The target was a PRC-barrel domain-containing protein from Sphingomonadaceae.

Target sequence: MTDIVSEYRHDLIASDRVEGTVVYNRQGDKLGKISHFMVDKRSGQVRYALLSFGGFLGMGHVHYPLPWSMLAYDTDKGGYVIELAREVLEQAPHYLDEDRPAFDDAYGRNVYQYYGLIYPW

Starting minibinder sequence: SLPSLIELNIIYEDLKEKDPEATQAVKNYTKSGKPSDKEAFVALMVERRGMSEQEADRLAEAFLKNVRALRANQ

The two are predicted to dock like this:
């Protein structure tokens, strides 16, 4: 008997079900959506989830790379919640599509340090 | 102080969901820069969201300023 059914366990989620999911703050405001993941090629671990918004009023898209552990799924909202003070997000590392960073280790350490997390790669 | 880019996005998404007329008014203002378009948006924010005129004026200016800054970098 194959284990295909067991591979869709409650503790797993398909990447295409995460992409496009709304991200909220604790107050229930829509911050944006998860546009995609940045996955470490060696470990297969998610290094960043990209919180993205914009594309309105003639503005381009803005991207906030978030360590995956910052996100908690809320079944009632049908999306992720990030529990950050407004000031933390206002000062957070972000970029426009045309200003995409190299995503090197220096950048990653800066992002993780900003959120008070250890950069394990 | 002026709202941040994240705050502007939160407000805009709420307007899109709840108030198509206010959404169109801010689109008009950020495209035209005209005082009459600003006044139309301000009036809606005062009337429908309970903002003071000063708060609504600052919100309108924050939208225009950020849209212009981002377009200049596009």
């Amino acid at each position: 008997m194959t284990d295909i059914v067991s591979e869709y366990r409650h503790d797993l989620i398909a990447s295409d079900r995460v992409e496009g999911t709304v991200v909220y703050n604790r107050q229930g405001d829509k911050l944006g959506k998860i546009s995609h993941f940045m996955v470490d090629k060696r470990s297969g671990q998610v290094r960043y989830a990209l919180l993205s918004f914009g594309g309105f009023l003639g503005m381009g898209h803005v991207h906030y790379p978030l360590p995956w552990s910052m996100l908690a799924y809320d079944t009632d909202k049908g999306g992720y919640v990030i529990e950050l003070a407004r000031e933390v997000l206002e000062q957070a590392p972000h970029y426009l599509d045309e200003d995409r960073p190299a995503f090197d280790d220096a950048y990653g350490r800066n992002v993780y340090q900003y959120y008070g997390l250890i950069y394990p790669w | 102080s002026l709202p941040s880019l994240i705050e502007l996005n939160i407000i805009y998404e709420d307007l899109k969901e709840k108030d198509p007329e206010a959404t169109q008014a801010v689109k008009n203002y950020t495209k035209s820069g005209k005082p009459s378009d600003k006044e139309a948006f301000v009036a809606l924010m005062v009337e429908r969201r309970g903002m003071s005129e000063q708060e609504a004026d600052r919100l309108a200016e924050a939208f225009l300023k950020n849209v212009r800054a981002l377009r200049a970098n596009q």

All structures and binding effects were model predictions, and experiments might show otherwise.

## Mutant 1

The predicted grip of the p.Met51Ile mutant on the target neither tightened nor loosened appreciably. Neither side chain made lasting target contact from this binder loop, which probably explained the indifference. The starting design remained the parent sequence.

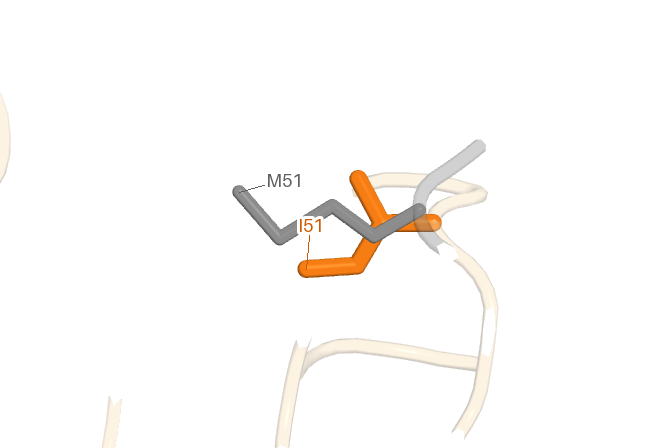
Site of p.Met51Ile, with the old side chain gray and the new orange; target residues, blue in other close-ups, were too distant to draw. The close-ups each come from a single predicted structure, whose polar contacts are dashed; the text counts only contacts that most of the models share.

## Mutant 2

For p.Tyr12Arg, the model expected binding to fall. In binder helix 1, Tyr12 had rested against target Phe56 and Leu57, whereas arginine could not be placed reliably. A charged group presumably suited this nonpolar patch poorly, and tyrosine was kept.

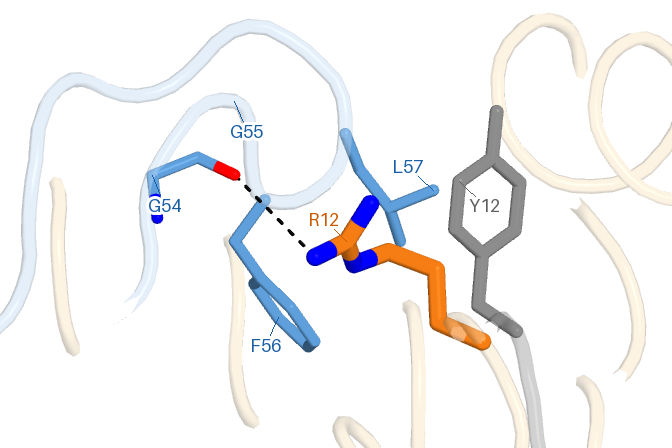
Replacement p.Tyr12Arg beside target Gly54, Gly55, Phe56 and Leu57.

## Mutant 3

In our computational screen, p.Ile6Leu with p.Ile10Gln was predicted to strengthen binding. In helix 1, Leu6 preserved the hydrophobic contacts with target Leu31, Phe53, Tyr64 and Leu89. Ile10 had lain against target Asp29 and Leu31, while Gln10 only grazed Asp29 and Lys30. Binder Asn9 lost its hydrogen bond to the target backbone, but binder Leu8 and Leu70 gained contact with target Phe56. Neither replacement could be credited separately, and both entered the parent sequence.

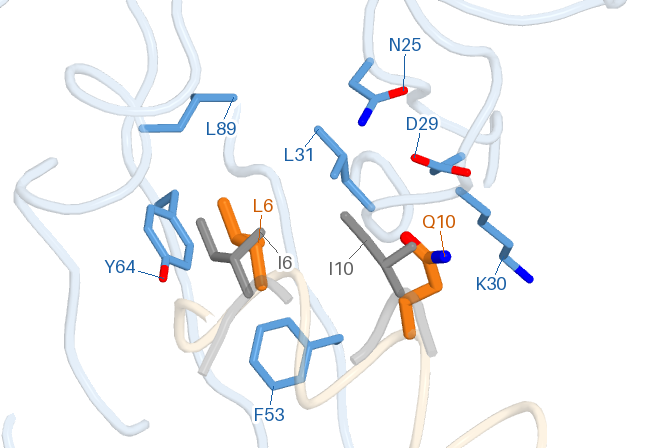
Replacements p.Ile6Leu and p.Ile10Gln with target Asp29, Lys30, Leu31, Phe53, Tyr64 and Leu89.

## Mutant 4

With p.Gln10Phe and p.Thr30Ile, the modelled grip loosened sharply. Binder Gln10 had skimmed target Asp29 and Lys30, and Thr30 in helix 2 had touched target Leu57. Neither larger, nonpolar successor could be positioned with confidence, leaving the cause unresolved. Both were discarded.

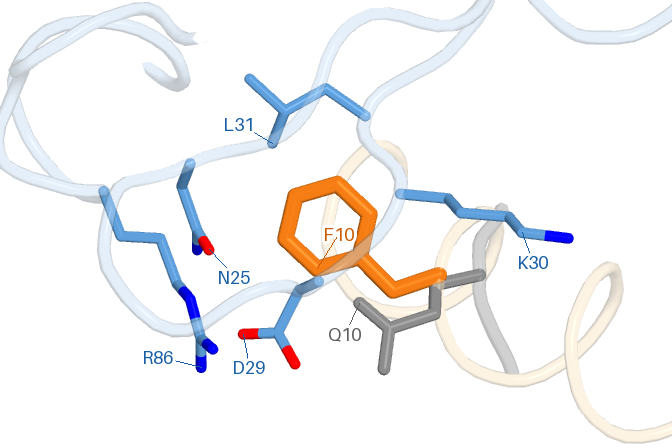
Replacement p.Gln10Phe near target Asp29, Lys30, Leu31 and Arg86.

## Mutant 5

For p.Leu5Met, binding was expected to fall steeply. Leu5 in helix 1 had nestled against target Phe53, Phe56 and His94, and the mutant gave no dependable arrangement. Branched leucine, which was retained, may have fitted these rings better than flexible methionine.

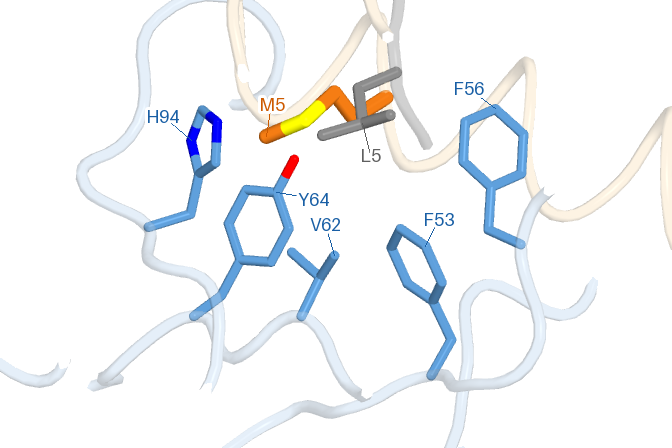
Replacement p.Leu5Met, overlaid on the earlier pose, with target Phe53, Phe56 and His94.

## Mutant 6

Replacement p.Asn9Leu was predicted to strengthen binding. In helix 1, Asn9 had contacted target Phe53 and Phe56; leucine kept both and reached Val62 and Tyr64, suggesting that this hydrophobic pocket preferred a hydrocarbon to an amide. Although a few neighboring contacts were lost, binder Ser4 gained a hydrogen bond to target Glu90, and binder Gln10 one to the target's Leu31 backbone. Leu9 joined the parent sequence.

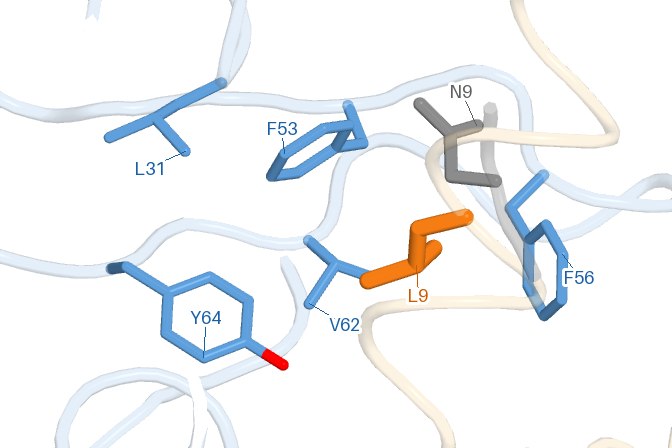
Replacement p.Asn9Leu among target Leu31, Phe53, Phe56, Val62 and Tyr64.

## Mutant 7

The computed grip of the mutant carrying p.Glu7Asp and p.Arg58Leu stayed about the same. In helix 1, Glu7 had scarcely reached target Arg86. Aspartate formed a salt bridge with it but lay near the negative target Glu90, so attraction and repulsion may have cancelled. Position 58 in helix 4 made no persistent contact either way. The parent sequence was unchanged.

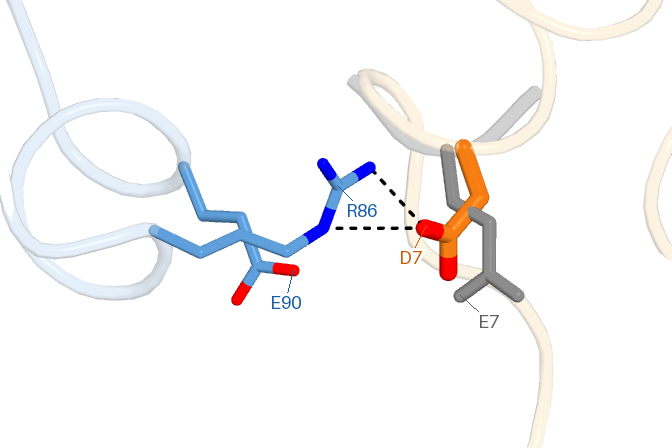
Replacement p.Glu7Asp with target Arg86 and Glu90.

## Mutant 8

For p.Thr30Val, the model expected binding to hold. These similarly shaped side chains both met target Leu57 from helix 2, suggesting that the hydroxyl mattered little. Binder Lys27 lost contact with that leucine at no evident cost. Threonine stayed.

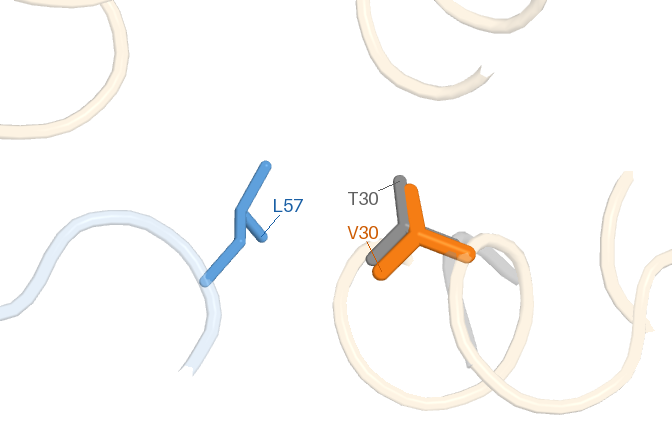
Replacement p.Thr30Val beside target Leu57.

## Mutant 9

Together, p.Leu5Phe, p.Leu6Lys and p.Val67Tyr were predicted to weaken binding greatly. The binder shifted, and its residue 5 moved from target Phe56 and His94 to Phe53 and Glu90. Residue 6 traded packing against target Phe53, Leu89 and Glu90 for a salt bridge with Asp29, plausibly a poor exchange. Tyr67 in helix 4 kept valine's target partners, Leu57 and Met59. None was adopted.

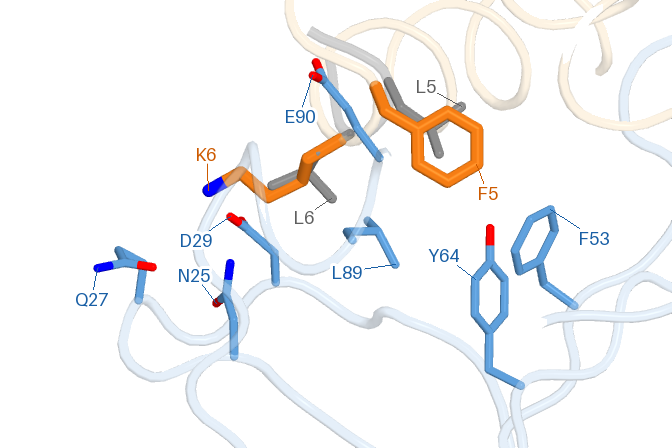
Replacements p.Leu6Lys and p.Leu5Phe near target Asp29, Phe53 and Glu90, with the old binder overlaid on the new pose.

## Mutant 10

The predicted grip loosened with p.Leu6Val and p.Phe63Leu. The shorter Val6 still met target Leu89 and Glu90 but exchanged Phe53 for Tyr64. Leu63 in helix 4 retained target Phe56 and Leu57. Either smaller side chain may have filled its space less completely, and the pair was dropped.

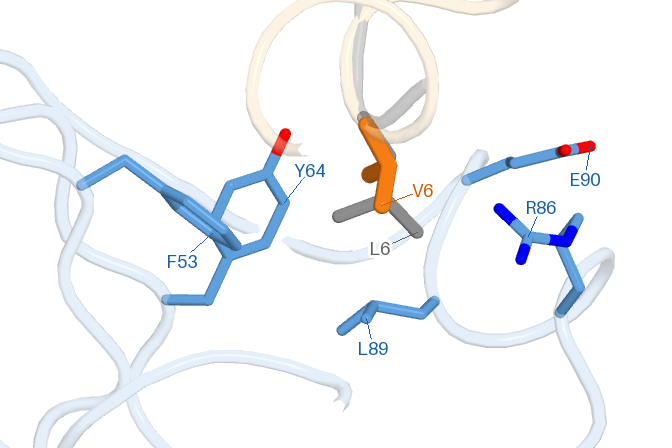
Replacement p.Leu6Val with target Phe53, Tyr64, Leu89 and Glu90.

## Mutant 11

For p.Leu6Arg, p.Gln10Trp and p.Glu13Ser, all in helix 1, the model expected a large fall in binding. Arg6 kept leucine's contacts and added others, including a salt bridge with target Glu90. However, Trp10 lost glutamine's hydrogen bonds to target Leu31 and Arg86, and Ser13 lost glutamate's contacts with target Phe53 and Gly54. Those losses, or a charge among nonpolar residues, may have outweighed the gains. The parent sequence stood.

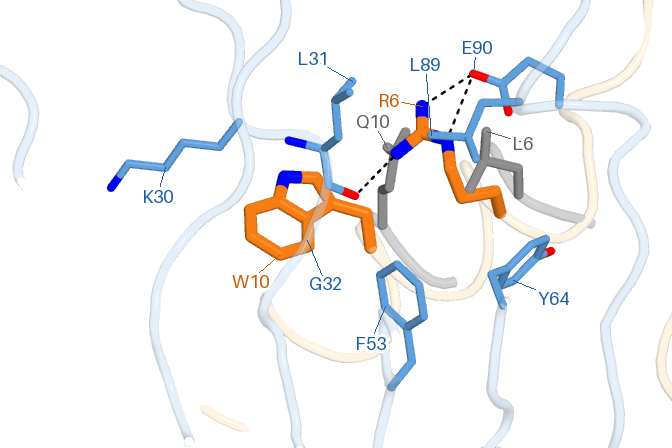
Replacements p.Leu6Arg and p.Gln10Trp with target Lys30, Leu31, Phe53 and Glu90.

## Mutant 12

In our computational screen, p.Glu7Asp, p.Arg48His and p.Val67Phe were jointly predicted to strengthen binding. Asp7 again paired with target Arg86 near Glu90, while position 48 in helix 3 remained without stable contact. Phe67 offered target Leu57 and Met59 a broader nonpolar surface than valine had. Since Asp7 had appeared in a neutral mutant, Phe67 was a plausible contributor, but it was not tested alone. All three were carried forward.

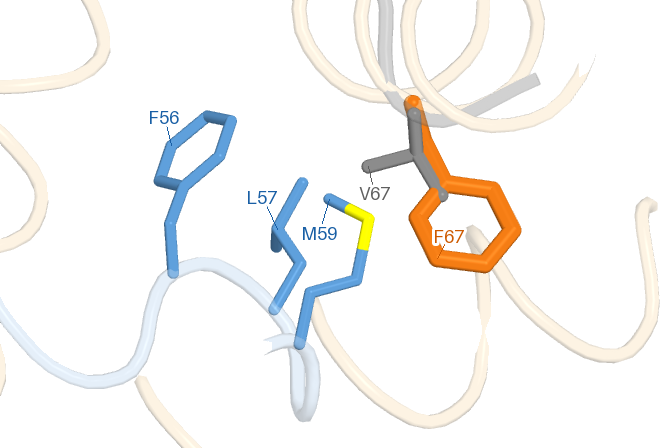
Replacement p.Val67Phe beside target Phe56, Leu57 and Met59.

## Mutant 13

The modelled grip of the p.Glu13Tyr and p.Leu70Met mutant slackened. Glu13 had touched target Phe53 and hydrogen-bonded to the Gly54 backbone; tyrosine engaged target Lys33 instead. Met70 in helix 4 kept target Phe56 and Met59, but binder Gln74 lost its hydrogen bond to target Glu98. The lost bonds may have mattered, and neither replacement was kept.

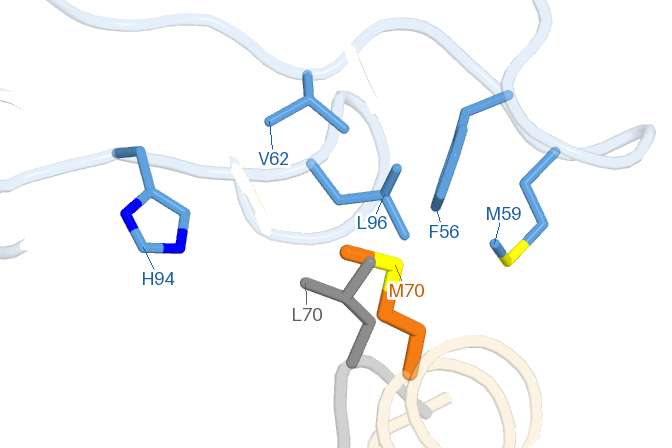
Replacement p.Leu70Met with target Phe56, Met59, His94 and Leu96.

## Mutant 14

For p.Arg71Leu, the model expected binding to drop markedly. Both side chains touched target Met59 from helix 4, so local contacts did not explain the result. Farther away, binder Leu5, Leu8 and Leu9 all lost target Phe56, which new contacts elsewhere apparently failed to offset. Arginine was retained.

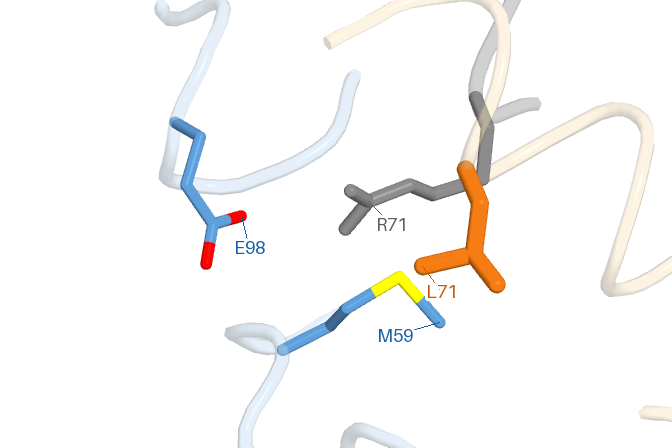
Replacement p.Arg71Leu near target Met59 and Glu98.

## Mutant 15

The combination of p.Asp7Ser, p.Gln10Leu and p.Thr30Val was predicted to weaken binding. Ser7 reduced the salt bridge with target Arg86 to a hydrogen bond, and Leu10 exchanged hydrogen bonds to target Leu31 and Arg86 for contact with Phe53. Val30 still met target Leu57 and had been neutral alone, which pointed toward the helix 1 replacements. The mutant was set aside.

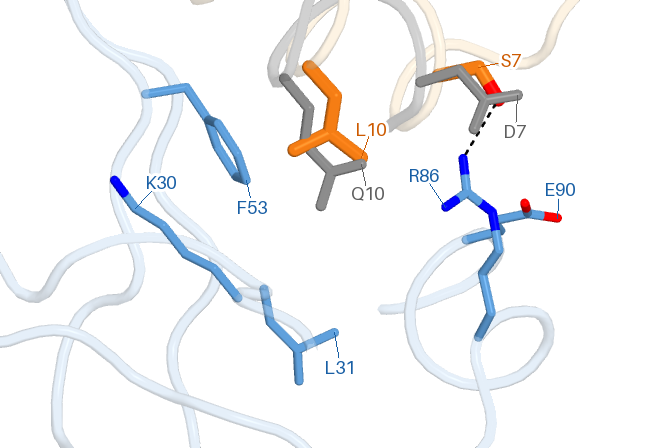
Replacements p.Gln10Leu and p.Asp7Ser with target Leu31, Phe53 and Arg86.

## Mutant 16

With p.Leu6Lys, p.Leu9Phe and p.Glu13Asp, the computed grip loosened severely. Lys6 left target Phe53, Arg86, Leu89 and Glu90 for Leu31. Phe9 lost target Val62 and Tyr64, perhaps being too bulky for the pocket, and the shorter Asp13 only brushed target Gly54, without glutamate's hydrogen bond. The effects could not be separated, and none of the three was retained.

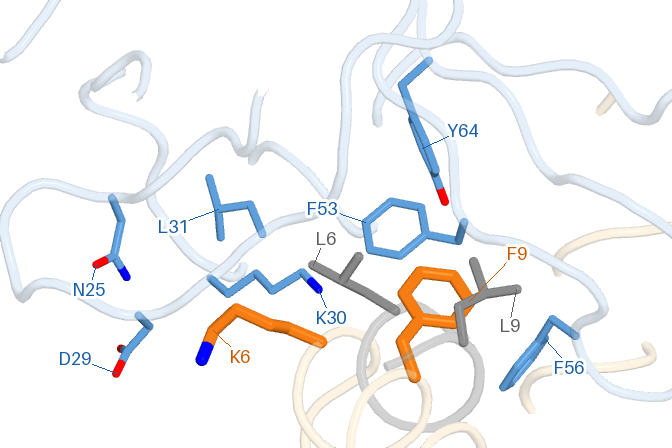
Replacements p.Leu9Phe and p.Leu6Lys with target Leu31, Phe53, Phe56 and Tyr64.

## Mutant 17

For p.Ser4Tyr, binding was expected to fall substantially. In the loop before helix 1, Ser4 had hydrogen-bonded to target Glu90; tyrosine instead leaned on target Arg86 and Glu87. Binder Leu5 lost target His94, and binder Leu6 lost target Phe53 and Arg86, suggesting that the large ring displaced the start of the helix. Serine stayed.

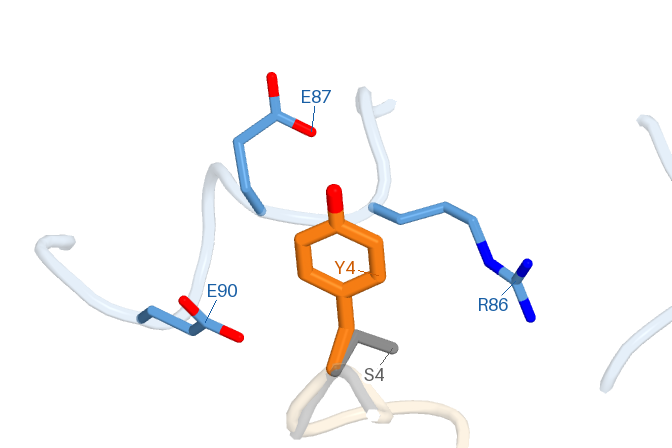
Replacement p.Ser4Tyr near target Arg86, Glu87 and Glu90, with the old binder overlaid on the new pose.

## Mutant 18

In our computational screen, p.Leu6Glu, p.Leu9Met and p.Gln10Asn were predicted to weaken binding greatly. Glu6 abandoned leucine's site for target Leu31, Met9 lost target Val62 and Tyr64, and the shorter Asn10 made neither of glutamine's hydrogen bonds. Both packing and polar losses probably contributed, and the parent sequence was kept.

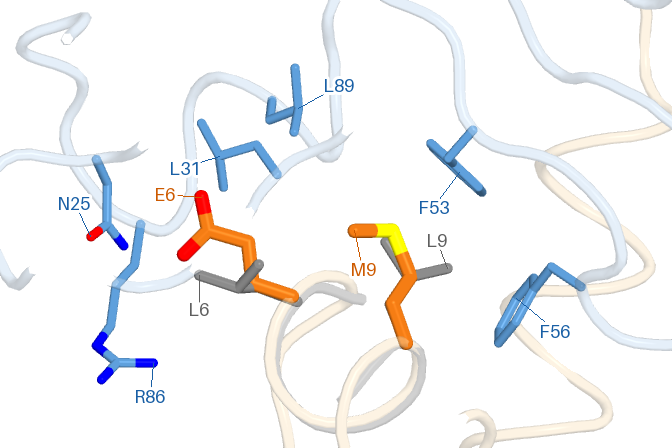
Replacements p.Leu6Glu and p.Leu9Met near target Leu31, Phe53 and Phe56, with the old binder overlaid on the new pose.

## Final design and target preferences

Mutant 12 was the best overall, combining p.Ile6Leu, p.Glu7Asp, p.Asn9Leu, p.Ile10Gln, p.Arg48His and p.Val67Phe. Its interface was modelled with confidence, and its predicted binding far exceeded that of the starting design.

Final sequence: SLPSLLDLLQIYEDLKEKDPEATQAVKNYTKSGKPSDKEAFVALMVEHRGMSEQEADRLAEAFLKNFRALRANQ

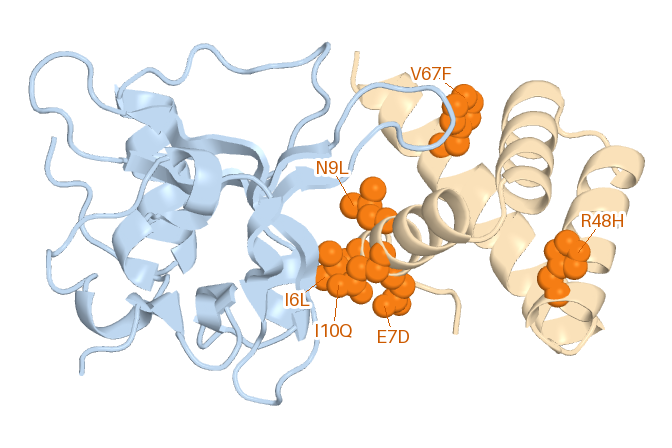
The final complex, with the target pale blue, the binder pale orange and side chains differing from the start as orange spheres.

The predictions favored leucines at binder positions 5, 6 and 9, covering the target's hydrophobic surface around Phe53, Phe56, Val62, Tyr64 and Leu89. Leu9 was the only gain traced to a single replacement. The target loop bearing Phe56, Leu57 and Met59 was best served by aromatic binder residues at 12, 63 and 67, with Leu70 and Arg71 alongside, although positions 63, 67 and 70 were varied only in combinations.

Around this core, the predictions favored polar binder residues of suitable reach: a small Ser4 for target Glu90, Gln10 for the target's Leu31 backbone and Arg86, Glu13 for its Gly54 backbone, and an acid at position 7 near its Arg86. They argued against bulk at binder position 4, methionine at 5, arginine at 12 and leucine at 71. On the less direct evidence of combined replacements, they also disfavored charge at position 6, larger residues at 9 and loss of the backbone-directed hydrogen bonds from 10 and 13.